The target is a DUF3077 domain-containing protein from Pseudomonas.

Target sequence: MNRLTAVTRQESFAGRADAPLLSVNAGVPVTDALEHASCLLASVKYLAGAMGHEMLSADEGAFTIQYLTDMAKALVDAAAMGCQAHGRGERHGQDS

Starting nanobody, numbered sequentially along the chain: QVQLVESGGGLVQAGGSLRLSCAASGINIRYYQMGWYRQAPGKERELVAGIVGLPGIAYYADSVKGRFTISRDNAKNTVYLQMNSLKPEDTAVYYCAATSALRDSLEYWGQGTQVTVSS

Predicted starting complex, target first:
Amino acid sequence: MNRLTAVTRQESFAGRADAPLLSVNAGVPVTDALEHASCLLASVKYLAGAMGHEMLSADEGAFTIQYLTDMAKALVDAAAMGCQAHGRGERHGQDS
Amino acid sequence: QVQLVESGGGLVQAGGSLRLSCAASGINIRYYQMGWYRQAPGKERELVAGIVGLPGIAYYADSVKGRFTISRDNAKNTVYLQMNSLKPEDTAVYYCAATSALRDSLEYWGQGTQVTVSS
């Protein structure tokens, strides 16, 4: 039995909406993308906790949390779109 | 097999400095929250400094801010704690810890290294 693994679709993020600076690569196994997203969200959890205990200032933490969340969201979106394409029998993303 | 090995502890006079190292194997520290904890006799273990896996942001207990610096070398898979301006109240066993980002219930701890600061 051999089943194809869902893979990510390209997902742009960071920077201006019309000129993003970064993207999630297409073709990455969805599980790998979701594991990375989980790691980024764990960082967010620890940084937020540190801010709540005054171990990290708002100036030091807030933009970092925003950036990490943007990255994690892009990975989740790329994985979700990949799962949708996989369910429809698509290997290549239809949108870039 | 995950292993964290601390080194660099010892006896130092007040005002002095020490650098602790935590060499990790079996994990990639880039993807773990790494922390230094300490426990003085008769006291609870406390977090001293932590560093998140990405993008490597550090945070500190108030008692050590400005004196201690946590850092890491991803190529050597090693976390450091630079301790400057040491005080007798910094005397404790210092432990390195790693917490899995994927499963928060998985924690790994080193054996600890003694730091003793004499007046």

All structures and binding changes here are computational predictions, not measurements.

## Candidate 1

With I29→L, Y31→R and Q33→R in the binder's CDR1, this candidate scores below the starting design. Neither version has a reliable placement on the target, so there are no contacts to explain the difference. The starting design remains the current lead.

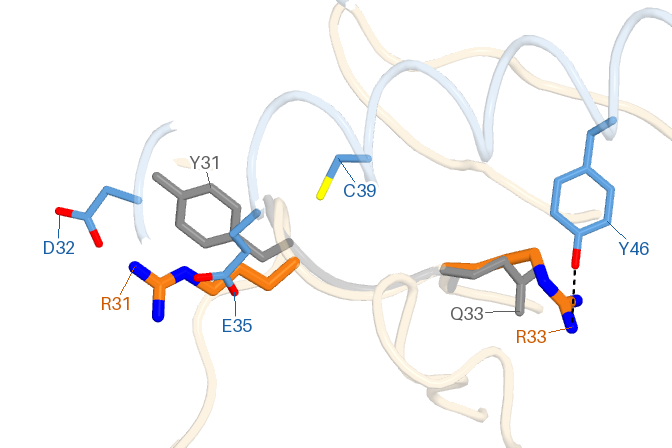
Y31→R and Q33→R near target D32, E35, C39 and Y46, with the old binder laid onto the new pose (old side chains gray, new ones orange, target residues blue). These views use one predicted model apiece and draw its polar contacts as dashes; some don't hold up in repeat predictions, and the text doesn't count them.

## Candidate 2

L54→M and Y59→K, both in CDR2, are predicted to impair binding. The pair swaps a branched hydrophobic side chain for a flexible one and an aromatic ring for a positive charge. The binding geometry stays uncertain, leaving the cause unclear.

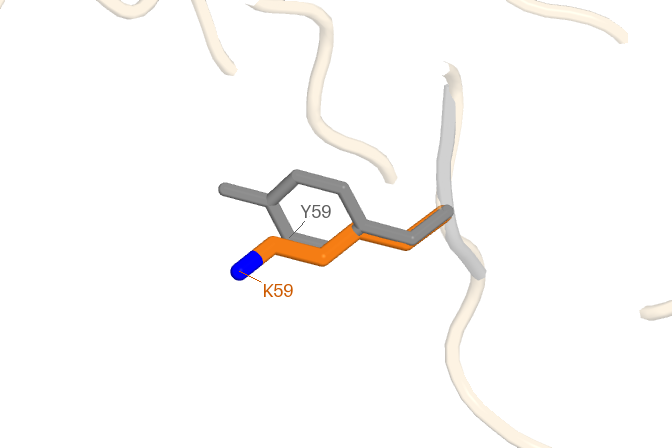
Y59→K, with the old binder laid onto the new pose and no target residue close enough to draw.

## Candidate 3

Pairing L54→M with V52→K in CDR2 is computed to be unfavorable. Methionine at 54 has now appeared in two weaker candidates, but each also adds a lysine, and neither docks clearly enough to separate the effects.

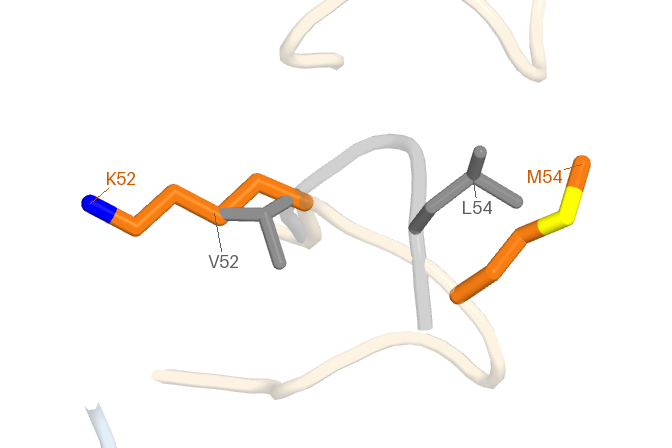
V52→K and L54→M, with the old binder laid onto the new pose and no target residue within drawing range.

## Candidate 4

For P55→N and I57→W in CDR2, plus L102→Y in CDR3, the predicted effect is negative. Large aromatics can bury a lot of surface, but they need a site that fits them, and no dependable interface emerges here.

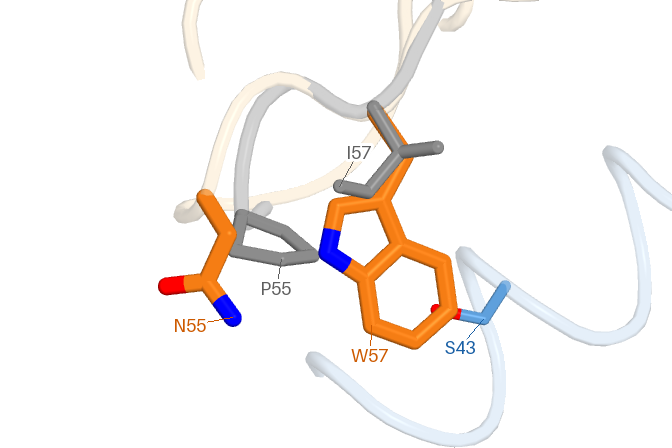
P55→N and I57→W with target S43, the old binder laid onto the new pose.

## Candidate 5

L102→S and D104→S score below the current lead. They remove a hydrophobic group and a negative charge from CDR3. With the complex still poorly defined, the loss cannot be traced to a contact, and the starting design stays in place.

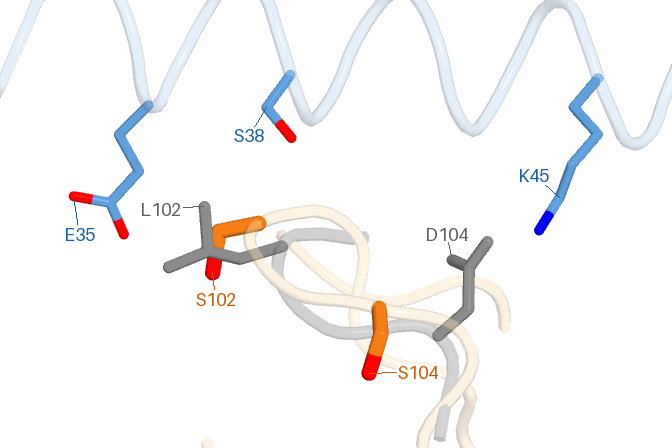
L102→S and D104→S with target E35, S38 and K45.

## Candidate 6

Q33→W in CDR1, together with T99→V and D104→E in CDR3, is predicted to improve binding. The nanobody now takes up a well-defined position. Its W33 and V99 lie against target Y46, while its E104 forms a salt bridge with target K45.

Replacing polar groups with more hydrophobic ones plausibly suits the tyrosine ring, and glutamate's extra methylene may help the charge reach the lysine. The individual contributions cannot be separated, and all three substitutions carry forward in the new lead.

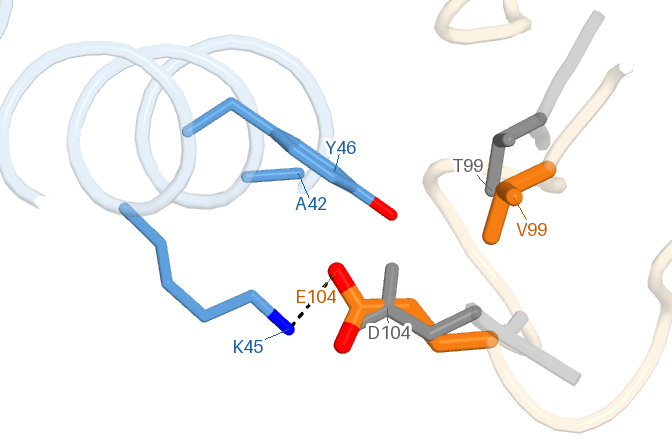
T99→V and D104→E with target A42, K45 and Y46.

## Candidate 7

Y59→F in CDR2 and L102→R in CDR3 score far below the current lead, and the defined binding mode disappears. In the lead, binder Y59 rests on a hydrophobic patch of target L47, A50, M55 and L56, while binder L102 touches target E35 and C39.

Phenylalanine keeps the ring and loses only the hydroxyl. Arginine might look like a partner for E35, but no reliable pairing appears. Either substitution could be responsible, and neither is kept.

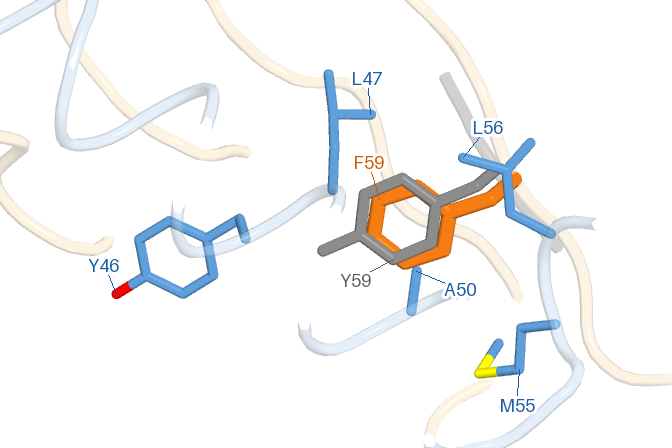
Y59→F with target Y46, L47, A50, M55 and L56.

## Candidate 8

The CDR2 substitutions L54→I and I57→T are computed to be favorable. Binder I54 keeps the leucine's contact with target L40 and its backbone hydrogen bond to target S43. Binder T57 still meets target L47 but gives up target T64, which binder P55 now picks up.

One reading is that the smaller residue at 57 lets the loop settle differently against the target helices, although reshaping 54 could matter as much. This pair becomes part of the lead.

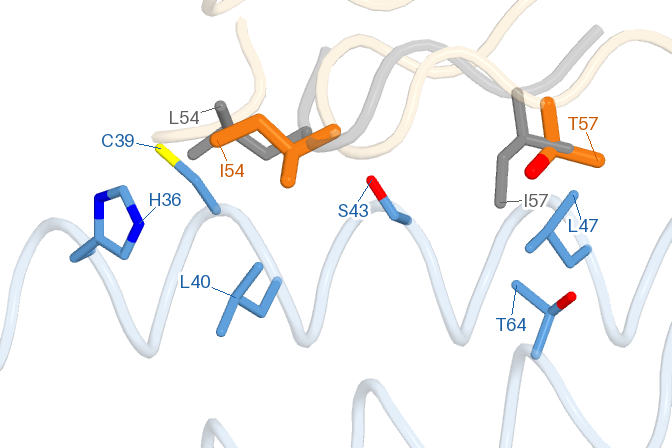
L54→I and I57→T with target H36, C39, L40, S43, L47 and T64.

## Candidate 9

Combining P55→S and Y59→I in CDR2 with A101→P in CDR3 is predicted to impair binding severely. The lead has binder P55 against target T64 and L68, Y59 on the hydrophobic patch, and A101 against target C39. The candidate has no trustworthy placement.

Serine loosens a turn that proline restrains, isoleucine lacks tyrosine's broad face, and a new proline constrains CDR3. Any of these could disturb the fit.

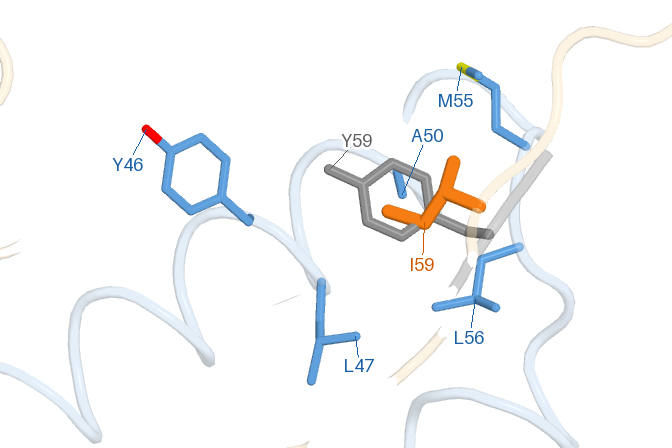
Y59→I with target Y46, L47, A50, M55 and L56.

## Candidate 10

With W33→N in CDR1 and G53→A in CDR2, the predicted effect is positive. Binder N33 still contacts target Y46, so that contact does not require a large aromatic. Binder A53 only grazes target S43, as the glycine did.

The new contact is between binder V52 and target Y46. Removing the bulky indole may make room for it, or alanine may steady CDR2 by restricting the backbone. Both substitutions are carried forward.

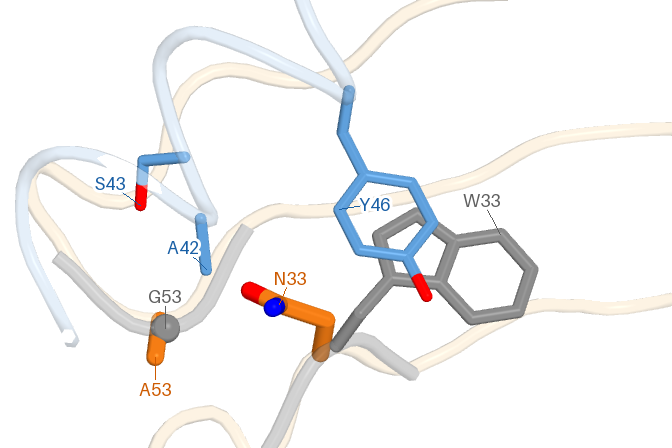
W33→N and G53→A with target A42, S43 and Y46.

## Candidate 11

V52→P and Y59→V in CDR2, along with V99→I in CDR3, are computed to be strongly unfavorable, and the docking becomes uncertain. In the lead, binder V52 nestles against target S43, Y46 and L47, while V99 only brushes Y46.

Proline removes a backbone hydrogen-bond donor at 52, and valine at 59 is probably too short to cover the patch that tyrosine spans. The part played by I99 is unknown.

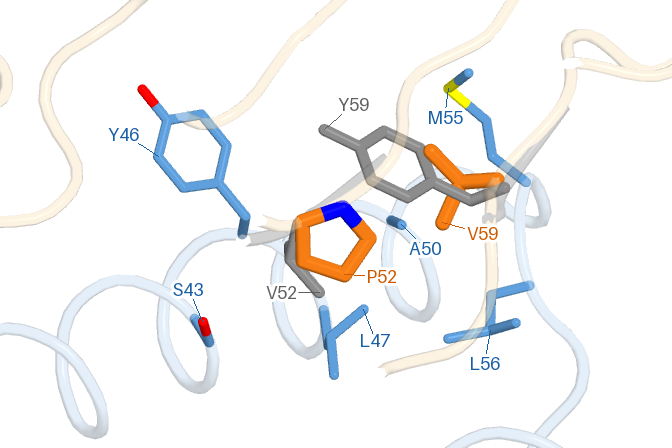
V52→P and Y59→V laid onto the lead's pose, with target S43, Y46, L47, A50, M55 and L56.

## Candidate 12

I29→L and Y31→R in CDR1, this time with L102→F in CDR3, score above the current lead. Binder positions 29 and 31 make no consistent target contact before or after. At 102, leucine touches only target E35 in this lead, whereas phenylalanine reaches both E35 and S38.

The wider ring plausibly covers more of the helix surface, though indirect help from CDR1 cannot be excluded. All three enter the lead. The same CDR1 pair scored lower in candidate 1, with a different partner and background.

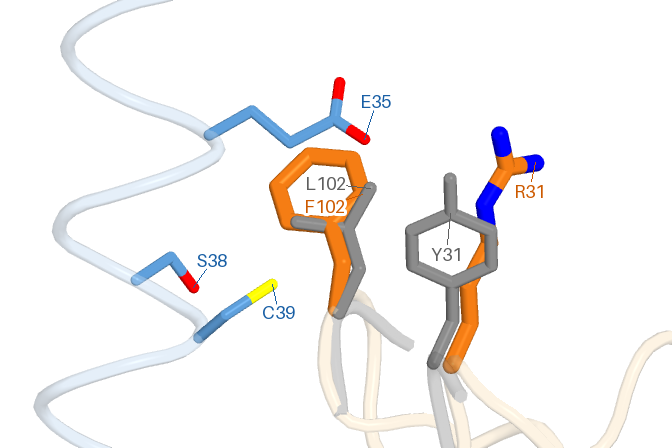
L102→F and Y31→R with target E35, S38 and C39.

## Candidate 13

V52→F in CDR2 and V99→Y in CDR3 have a large negative predicted effect. Both valines sit by target Y46, the first closely and the second marginally. Two aromatic rings may overcrowd this area, which would fit the loss of a defined complex. The lead is unchanged.

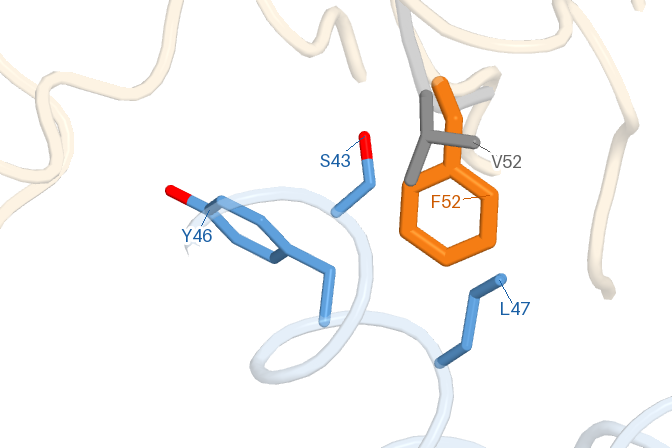
V52→F laid onto the lead's pose, with target S43, Y46 and L47.

## Candidate 14

The CDR3 pair A101→L and E104→V scores far below the current lead and leaves the binder without a settled position. Valine cannot form the salt bridge that binder E104 makes with target K45. Leucine also needs much more room than the alanine lying against target C39, so lost charge pairing and crowding are both plausible causes.

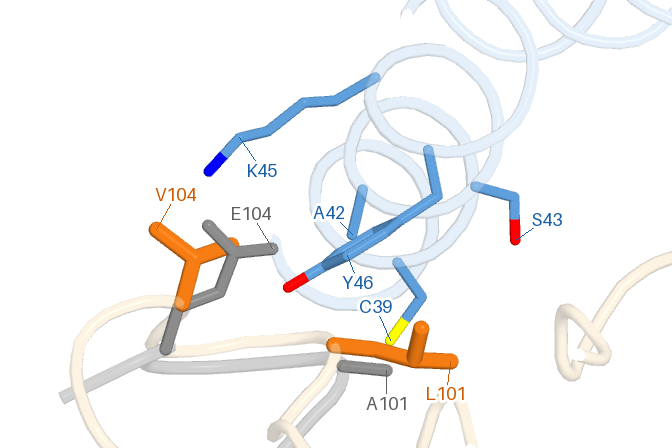
A101→L and E104→V with target C39, A42, S43, K45 and Y46.

## Candidate 15

P55→Y and Y59→R in CDR2 are predicted to weaken binding sharply, with no credible interface remaining. Tyrosine is much larger than the proline that fits against target T64 and L68. Arginine brings a charge to the position facing target L47, A50, M55 and L56, which is likely a poor match for those nonpolar side chains.

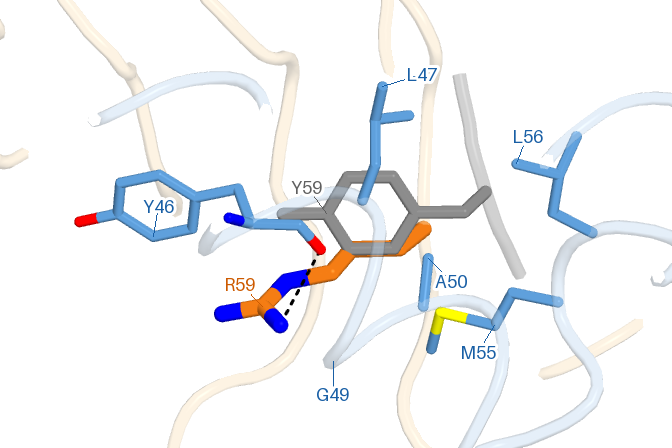
Y59→R with target Y46, L47, G49, A50, M55 and L56.

## Candidate 16

P55→L with Y59→F is computed to be highly unfavorable. These CDR2 substitutions keep both sites hydrophobic, yet the contacts with target T64, L68 and the patch around M55 can no longer be assigned.

Proline's shape or tyrosine's hydroxyl may matter beyond simple hydrophobicity. Y59→F has now accompanied two large drops, which makes it suspect, but it has a partner each time and no hydrogen bond from the hydroxyl is identified.

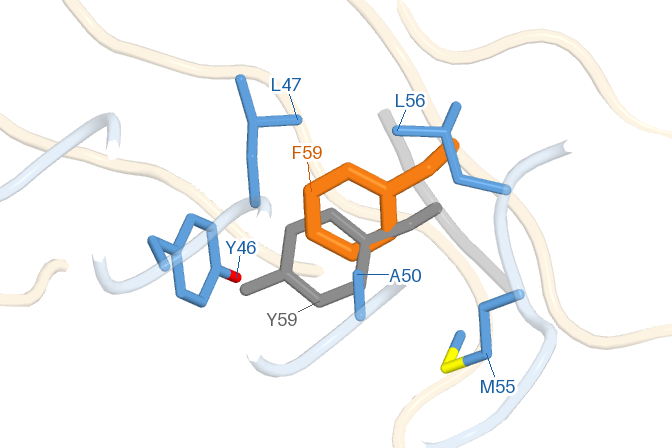
Y59→F with target Y46, L47, A50, M55 and L56.

## Candidate 17

For T57→Y in CDR2 and A101→N in CDR3, the predicted effect is strongly negative, and the binder's orientation becomes unclear. In the lead, T57 contacts target L47 and A101 contacts target C39. Both replacements are bulkier, so limited space is a reasonable guess. It fits the other enlargements tried at these positions, none of which was tested alone.

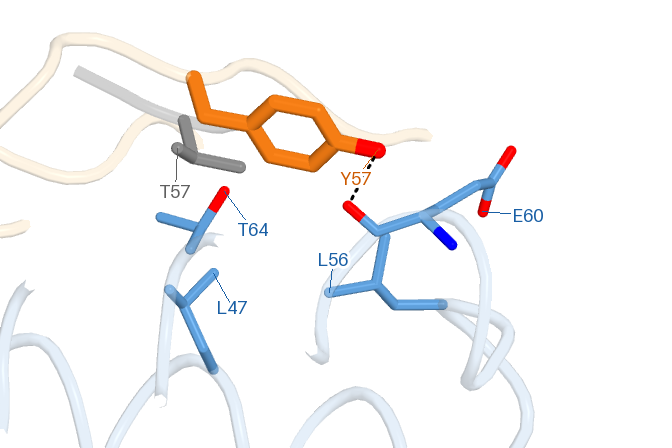
T57→Y with target L47, L56, E60 and T64.

## Candidate 18

V52→M and I54→T in CDR2 score far below the current lead, again without a dependable binding mode. Methionine is longer and more flexible than the valine seated against target S43, Y46 and L47. Threonine offers target L40 less nonpolar surface than isoleucine does. It could in principle keep the backbone hydrogen bond to S43, so poorer side-chain fit is the likelier explanation.

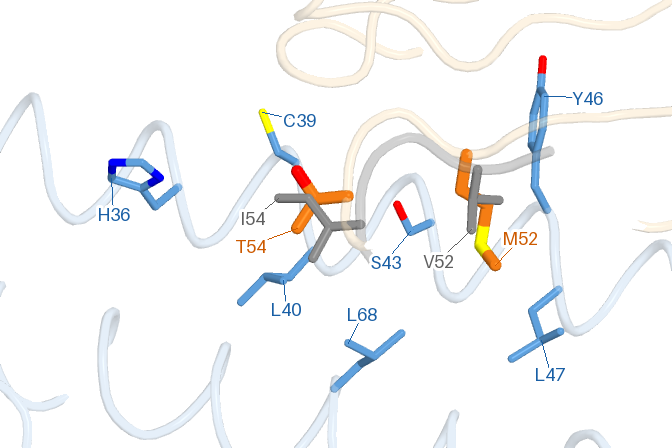
V52→M and I54→T with target H36, C39, L40, S43, Y46, L47 and L68.

## The resulting design

Candidate 12 is the best design overall. It scores far above the start and has a confidently predicted interface. Relative to the start, it carries I29→L, Y31→R, Q33→N, G53→A, L54→I, I57→T, T99→V, L102→F and D104→E.

Final sequence: QVQLVESGGGLVQAGGSLRLSCAASGINLRRYNMGWYRQAPGKERELVAGIVAIPGTAYYADSVKGRFTISRDNAKNTVYLQMNSLKPEDTAVYYCAAVSAFRESLEYWGQGTQVTVSS

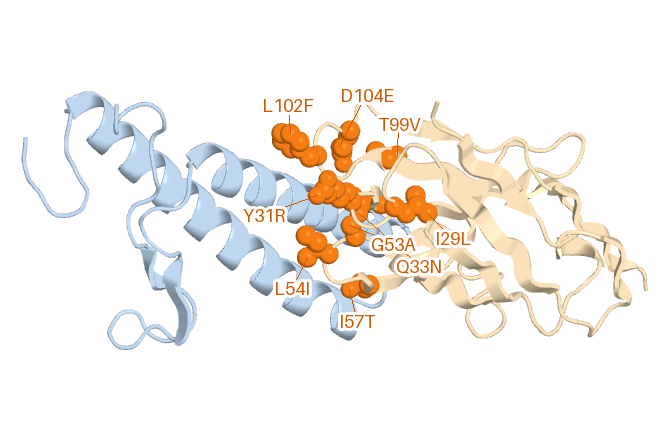
The whole final complex, with the target pale blue, the binder pale orange and side chains that differ from the start as orange spheres.

## What this target wants

The predictions favor a close, largely hydrophobic fit along the target helix that runs through E35 to A50, extending to the E54–L56 loop and to T64 and L68. Because the substitutions came in groups, the preferences at individual positions are inferences.

Binder CDR2 carries much of the interface. It favors compact V52 against target S43, Y46 and L47, and a branched hydrophobic residue at 54 against target L40, with the backbone hydrogen bond to S43 preserved. Proline suits 55, facing target T64 and L68, and modestly sized threonine suits 57. Tyrosine at 59 covers target L47, A50, M55 and L56, and every candidate replacing it scores lower.

The nanobody framework also holds the target loop. Binder L47 and K65 lie against target M55, binder Y60 makes a backbone-to-backbone hydrogen bond with M55, and K65 hydrogen-bonds to the backbone of target E54. These positions were not varied.

In CDR3, the predictions favor small A101 against target C39, phenylalanine at 102 over target E35 and S38, and glutamate at 104 to pair with target K45. In CDR1, asparagine at 33 is enough to contact target Y46.

They weigh against extra bulk at binder 52, 55, 57, 99 and 101, new prolines at 52 or 101, positive charges at 52, 59 or 102, and removal of the acid at 104.